Fitting a nanobody to a bacterial TIM barrel

The surface this nanobody covers is mostly a loop and the helix that follows it, on a bacterial xylose isomerase-like TIM barrel protein. The loop offers proline and tyrosine rings along with backbone groups for hydrogen bonding, while the helix mixes hydrophobic and charged side chains. Every structure and outcome described here is a model's prediction, not an experimental result.

The target sequence: MEEAEKFGVIVGIEPGVNHPIYSPETMKRLLDEVQSNNLQVIFDPVNLMTAENHERQNEILREAFSLWGDRIAVIHAKDFTISEGRLVPAPVGKGLMDYEFIIQQLSPHINIILDETSPEHIEDAIHFLKSCESTS

The starting nanobody, 118 residues long: QVQLVEYGGGSVQAGGYLRLSCVASGSSLGFKLMGWYRQAPGKERELVASIWSDGGTDYADSVKGRFTISRDNAKNTVYLQMNSLKPEDTAVYYCAALSSGPLLPPYWGQGTQVTVSS

A model of the two together, with the target as the first chain:
């Protein structure tokens, strides 16, 4: 991180259950140990979901936002359903990810980027996410 | 460049044991976090165990009490002792590491096959 600060480079780390940084707690520890403003979080909330934990997503999300919500540089938006005990991709807005809750936690400056979204679903996904911003 | 190489995979009978090692080379810097992951055919890769440079560990529920992760910081080596092996432990086992240095891409080994027959 010191070399990145020297050259003004932002380093984004994306936690995920099958990534080397795999939980809200391990991401928090990394942020605390490095202590650099150049280290930021790329947060894709679906990457923390499994077939076993998805019903506790709000607990997991509250922990993540509590621990490092102010360090999120960008949200990557995906969605999922459960089929035959497996997490299966779905278009944003057609799955189980609670984007209304996520958007309520975000500061207004954080960009949301659609990830792995086919062209025919992009407009519906954008409309869905915008509708989440207007719901209170 | 940093290179992770896994050793110790193979075939054993259920109830047997194996010890995996992963040697990291190509960096003068240590690693904050090292871990073992596995991927069975048709399944997603999953965390098996992780260990921080200060010795803090974490384990998947499915391996708790049977597997032990350890590391030798001087050798940049991480180990996985796998006891009481079951057929469902059959997978390719991957080593992963996060460098202590300013460059933070995760590093992955190429994997080693573990096969447990009933």
């Amino acid at each position: 991180m010191e070399e990145a600060e020297k050259f003004g480079v932002i380093v984004g780390i994306e936690p995920g259950v099958n990534h080397p940084i795999y939980s809200p707690e391990t991401m928090k520890r990394l942020l605390d140990e490095v202590q650099s403003n150049n280290l930021q979080v790329i947060f894709d909330p679906v990457n923390l979901m499994t077939a076993e934990n998805h019903e506790r997503q709000n607990e997991i999300l509250r922990e993540a936002f509590s621990l490092w919500g102010d360090r999120i540089a960008v949200i990557h938006a995906k969605d999922f359903t459960i089929s035959e005990g497996r997490l299966v991709p779905a278009p944003v807005g057609k799955g189980l990810m609670d984007y209304e809750f996520i958007i309520q936690q975000l500061s207004p400056h954080i960009n949301i980027i659609l990830d792995e979204t086919s062209p025919e679903h992009i407009e519906d996904a954008i409309h869905f996410l915008k509708s989440c911003e207007s719901t209170s | 460049q940093v290179q992770l190489v896994e050793y110790g995979g193979g075939s054993v009978q259920a109830g047997g044991y194996l010890r995996l090692s992963c040697v990291a080379s190509g960096s003068s810097l240590g690693f904050k976090l090292m871990g073992w992951y596995r991927q069975a055919p048709g399944k997603e890769r999953e965390l098996v165990a992780s260990i921080w440079s200060d010795g803090g560990t974490d384990y998947a529920d499915s391996v708790k009490g049977r597997f032990t992760i350890s590391r030798d910081n001087a050798k940049n080596t991480v180990y996985l002792q796998m006891n009481s092996l079951k057929p469902e432990d059959t997978a390719v086992y991957y080593c992963a590491a996060l460098s202590s240095g300013p460059l933070l891409p995760p590093y992955w080994g190429q994997g080693t096959q573990v096969t447990v027959s009933s």

Residues are numbered sequentially along each chain, not by an antibody scheme. At the start, the binder's framework lies against target Asn18, His19 and Pro20. Of its three variable loops, CDR1 reaches target Leu30, CDR2 meets Tyr22, Thr26 and Arg29, and CDR3 touches Met1, Pro20, Ile21 and Leu30. Each step makes one change to the best design so far.

The first step is L98F in CDR3, where the leucine rests against target Ile21 and Leu30. The result is likely a far poorer binder than the starting design. No reliable bound arrangement emerges, perhaps because the rigid phenyl ring is too bulky for the space between the target's loop and helix. Leucine stays.

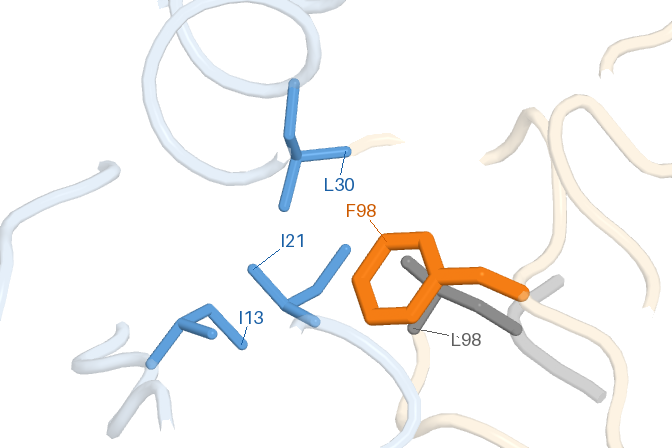
L98F beside target Ile13, Ile21 and Leu30, with the old side chain in gray, the new one in orange and target residues in blue. The close-ups each come from a single predicted structure, whose polar contacts are dashed; a bond that most other predictions lack is treated as absent in the text.

W52D replaces a CDR2 tryptophan that lies across target Thr26 and Arg29. Against the starting design, the prediction is far worse, and the binder's placement becomes uncertain. Aspartate could in principle pair with the arginine, but it probably cannot make up for the broad surface of the indole ring.

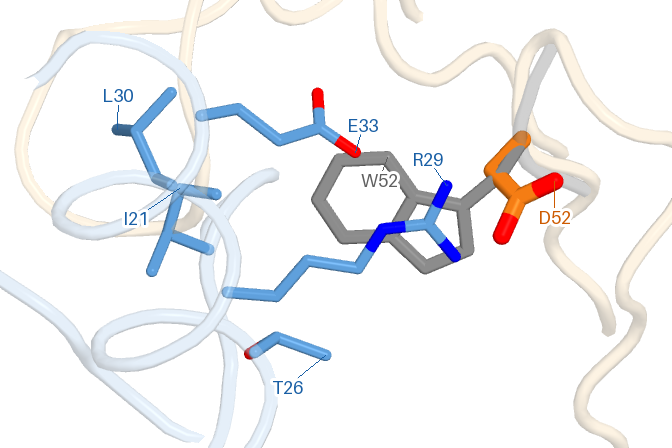
W52D laid onto the earlier design's pose, with target Ile21, Thr26, Arg29, Leu30 and Glu33.

D58S shortens a CDR2 aspartate that both touches target Tyr22 and hydrogen-bonds to it. The model flags a possible large loss of affinity. It finds no convincing complex, which suggests that serine is too short, or too weak an acceptor, to stand in for the carboxylate.

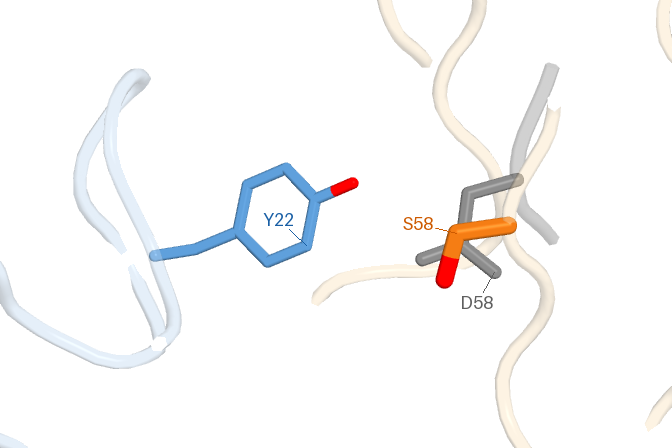
D58S next to target Tyr22.

L33I alters a CDR1 leucine that only grazes target Pro20 and Ile21. With this change, the binder is predicted to be on par with the starting design. Isoleucine brushes target Pro20 and Tyr22, apparently doing a similar job with the same size and hydrophobic character. The change is not kept.

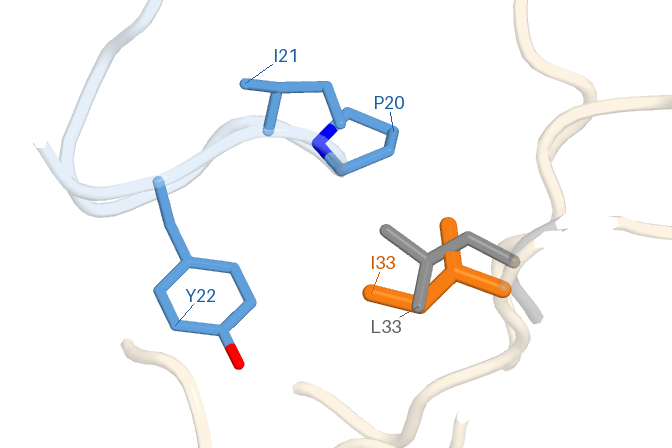
L33I with target Pro20, Ile21 and Tyr22.

A96P sits at the base of CDR3, where alanine makes glancing contact with target Pro20. The computed comparison with the starting design comes out worse. The new proline presses more fully on Pro20, but binder Tyr37 loses its packing against target His19, as does binder Asp58 against target Tyr22. The rigid ring may shift how the nanobody sits.

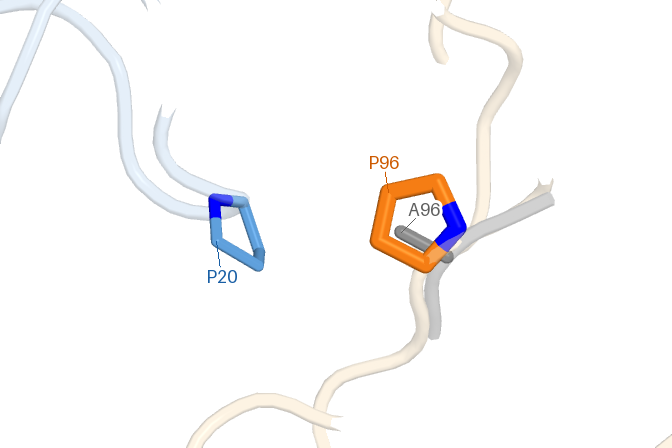
A96P beside target Pro20.

L33R returns to the CDR1 leucine at the edge of target Pro20 and Ile21. The prediction points to a possible steep drop in affinity, with no well-defined binding position. A long, charged side chain is probably hard to accommodate beside these nonpolar residues.

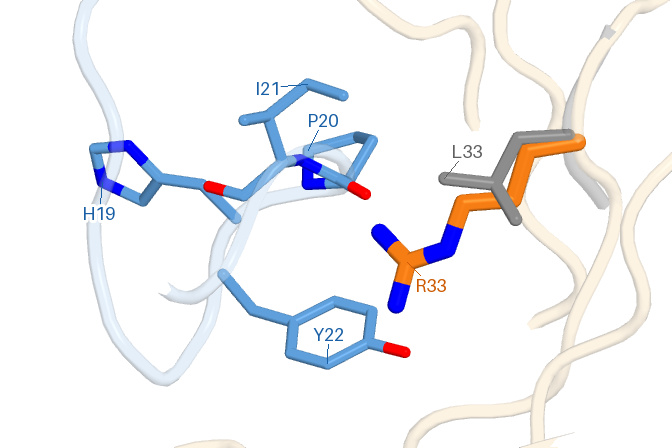
L33R laid onto the earlier design's pose, with target His19, Pro20, Ile21 and Tyr22.

G56V adds a side chain to a CDR2 glycine that has no consistent contact with the target. The modelled result is likely a better binder than the starting design. Valine only brushes target Arg29, so the benefit may come from that light touch or from a less flexible CDR2. G56V is carried forward.

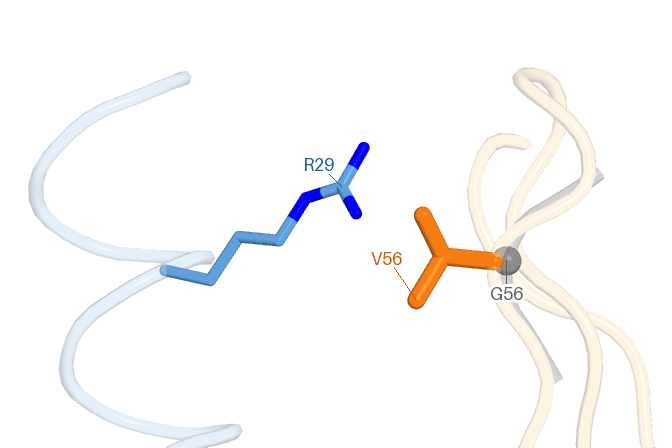
G56V near target Arg29.

K32F replaces the CDR1 lysine that leans on target Leu30. Set against the best design so far, it is predicted to be far worse, and the model cannot place the binder with confidence. Phenylalanine might seem a natural partner for leucine, but target Glu33 is also close. Lysine probably suits both, with a flexible hydrocarbon stem and a positive tip.

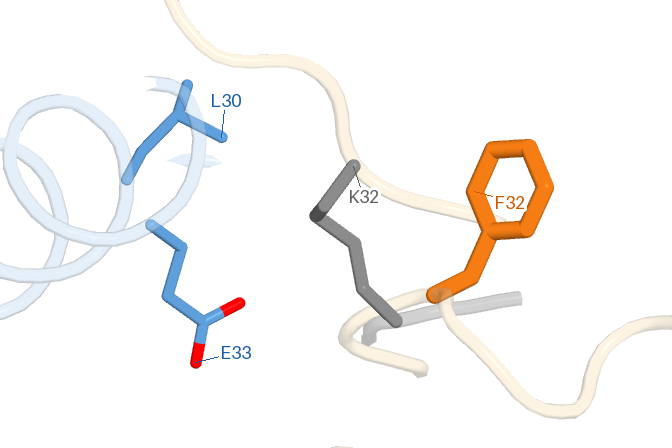
K32F laid onto the earlier design's pose, with target Leu30 and Glu33.

L29F enlarges a CDR1 leucine that makes no lasting contact with the target. The model signals a possible gain in affinity. Phenylalanine makes no steady contact either, but binder Trp52 and Leu104 now settle against target Leu30, and binder Pro102 against target Glu3. The ring may act from within the nanobody, adjusting how its loops are presented. The best design so far becomes G56V+L29F.

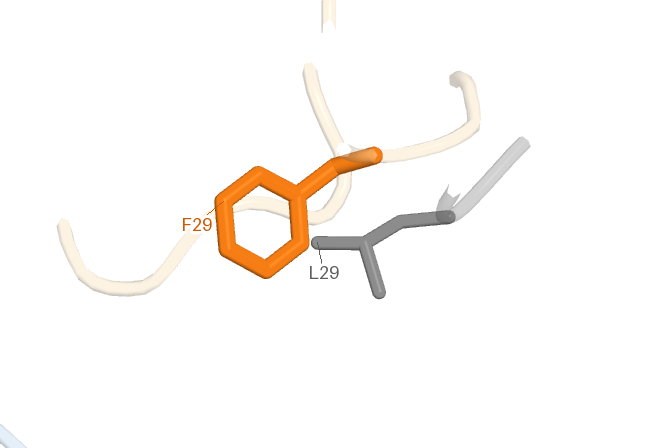
L29F in the binder, with no target residue close enough to be drawn.

P102V changes the CDR3 proline that now rests on target Glu3. This variant is expected to bind less well than the best design so far. Valine keeps the Glu3 contact, but binder Trp52 comes away from target Leu30, and binder Leu104 from target Leu30 and Leu39. Proline's constrained backbone plausibly holds CDR3 in a shape that supports that packing.

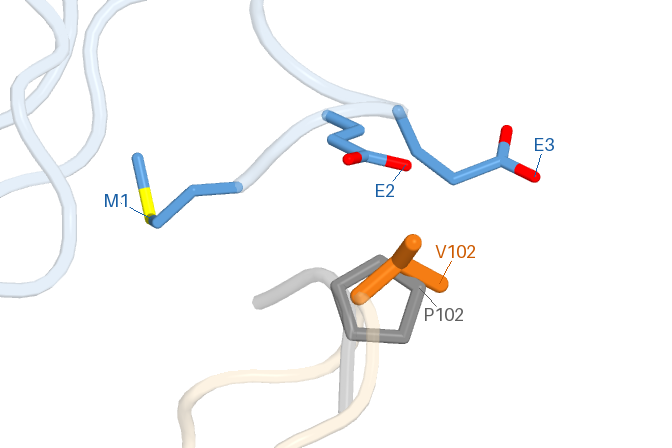
P102V with target Met1, Glu2 and Glu3.

L98I revisits the CDR3 leucine that contacts target Ile21 and Leu30. Compared with the best design so far, the prediction is about equivalent. Isoleucine sits against target Pro20 and Ile21, and binder Leu104 picks up target Val34, while binder Pro106 loses Pro20. These shifts seem to cancel out, and leucine is retained.

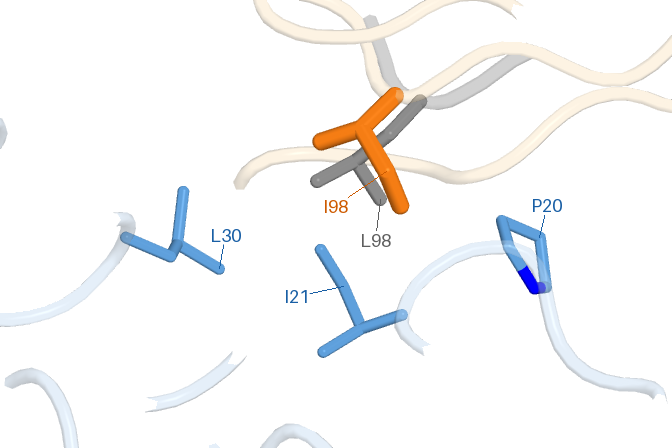
L98I among target Pro20, Ile21 and Leu30.

L33Y puts an aromatic ring in place of the CDR1 leucine, which now skims target Pro20, Ile21 and Tyr22. The model warns of a possible large loss of affinity. Tyrosine lies against Pro20, and binder Val56 closes in on target Arg29. However, binder Lys32 loses both its contact with target Leu30 and a salt bridge to target Glu33, and binder Pro106 leaves Pro20. As with arginine, the side chain may simply be too large here.

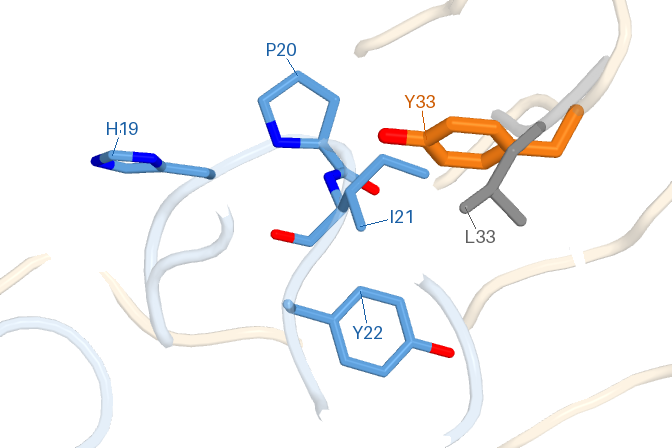
L33Y with target His19, Pro20, Ile21 and Tyr22.

W52Q swaps out the CDR2 tryptophan, which by now spans target Thr26, Arg29 and Leu30. The predicted result is a far poorer binder than the best design so far, with no dependable docking position. Since neutral glutamine fares badly just as aspartate does, the missing ring is a likelier cause than charge.

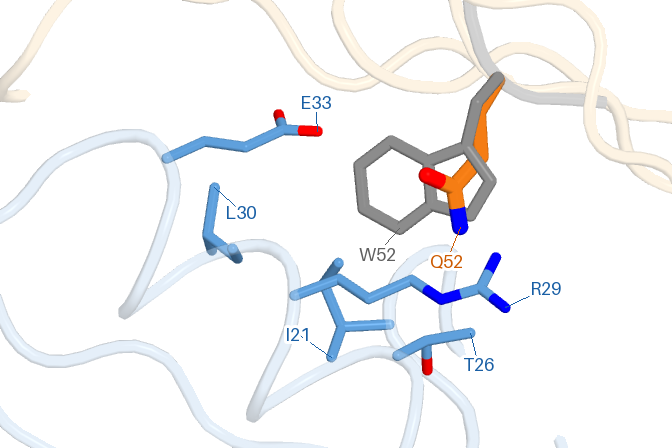
W52Q laid onto the earlier design's pose, with target Ile21, Thr26, Arg29, Leu30 and Glu33.

S50N lengthens a CDR2 serine that sits against target Tyr22 and hydrogen-bonds to it. Relative to the best design so far, the computed outcome is far worse, and the structure of the complex is uncertain. Asparagine can form hydrogen bonds too, but it probably needs more room than the tyrosine leaves.

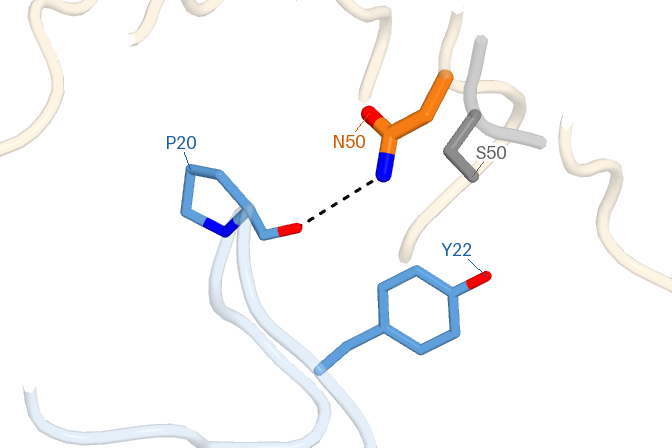
S50N beside target Pro20 and Tyr22.

P106R replaces a CDR3 proline that lies against target Pro20. The model suggests that affinity may be about unchanged. Arginine keeps that contact and reaches target Ile13, while binder Leu103 meets target Val11. Its long stem can apparently substitute for the proline ring, but the added contacts bring no clear benefit, so proline stays.

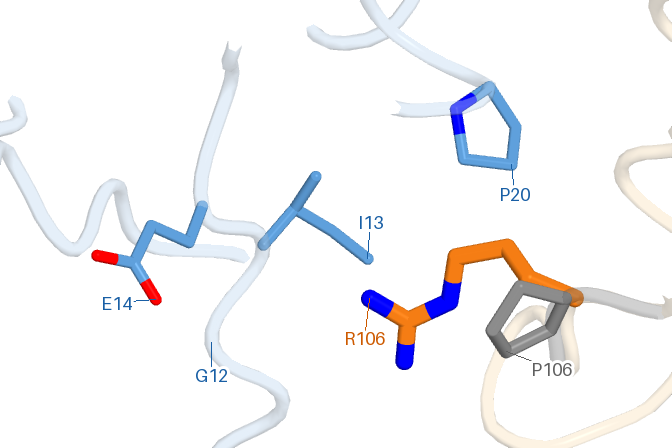
P106R with target Gly12, Ile13, Glu14 and Pro20.

V56W enlarges the CDR2 valine introduced earlier, which lightly touches target Arg29. The variant is predicted to be a poorer binder than the best design so far. Tryptophan covers target Thr26 and Arg29, and binder Lys32, Leu33 and Trp52 gain packing against target Val34, Pro20 and Ile21, respectively. The contacts do not explain this result, and valine is kept.

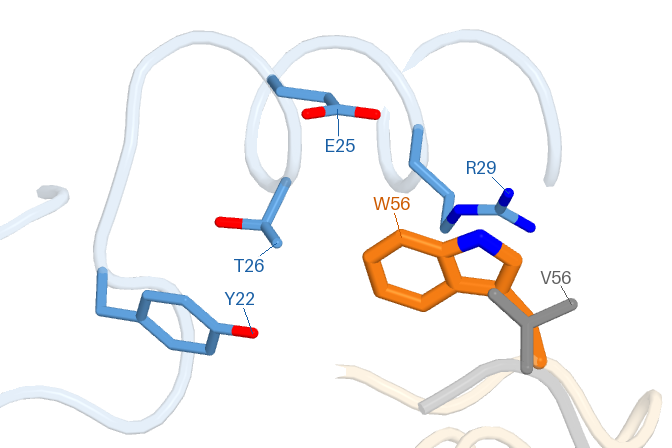
V56W with target Tyr22, Glu25, Thr26 and Arg29.

The best design overall is L29F+G56V. It is predicted to be far better than the start, and its interface is modelled with confidence.

Its sequence: QVQLVEYGGGSVQAGGYLRLSCVASGSSFGFKLMGWYRQAPGKERELVASIWSDGVTDYADSVKGRFTISRDNAKNTVYLQMNSLKPEDTAVYYCAALSSGPLLPPYWGQGTQVTVSS

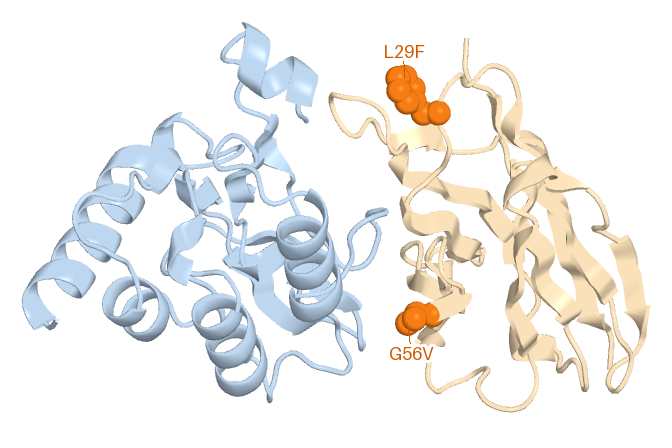
The whole final complex, with the target in pale blue, the binder in pale orange and the side chains changed by L29F+G56V as orange spheres.

Along the target's loop, the predictions favor aromatic packing and closely fitted hydrogen bonds. Target Tyr22 is held by binder Leu47, Ser50 and Asp58, and appears to need the small hydroxyl at position 50 and the carboxylate at 58. Binder Tyr37 and Trp108 cover the stretch from target Asn18 to Pro20, with Tyr37 and Arg45 bonding to its backbone, while the backbone of binder Gly42 bonds to target Arg86. These framework positions go untested.

Along the helix, the predictions favor a broad ring at binder position 52, lysine at 32 to serve both target Leu30 and Glu33, and leucine or isoleucine at 98. Binder Asp54 adds a salt bridge to target Arg29, and binder Leu104 adds hydrophobic packing against target Met1, Leu30 and Leu39. Around this core, the preferred binder residues are phenylalanine at 29, valine at 56 and proline at 102, possibly for their effect on loop shape, while 106 accepts proline or arginine.

The predictions argue against trading binder Trp52 for a smaller polar residue, disturbing the hydrogen bonds to target Tyr22, and placing proline at binder position 96, aromatic rings at 32, 56 or 98, or large side chains at 33. More contacts alone are a poor guide on this surface, where both predicted gains come from positions that touch the target lightly or not at all.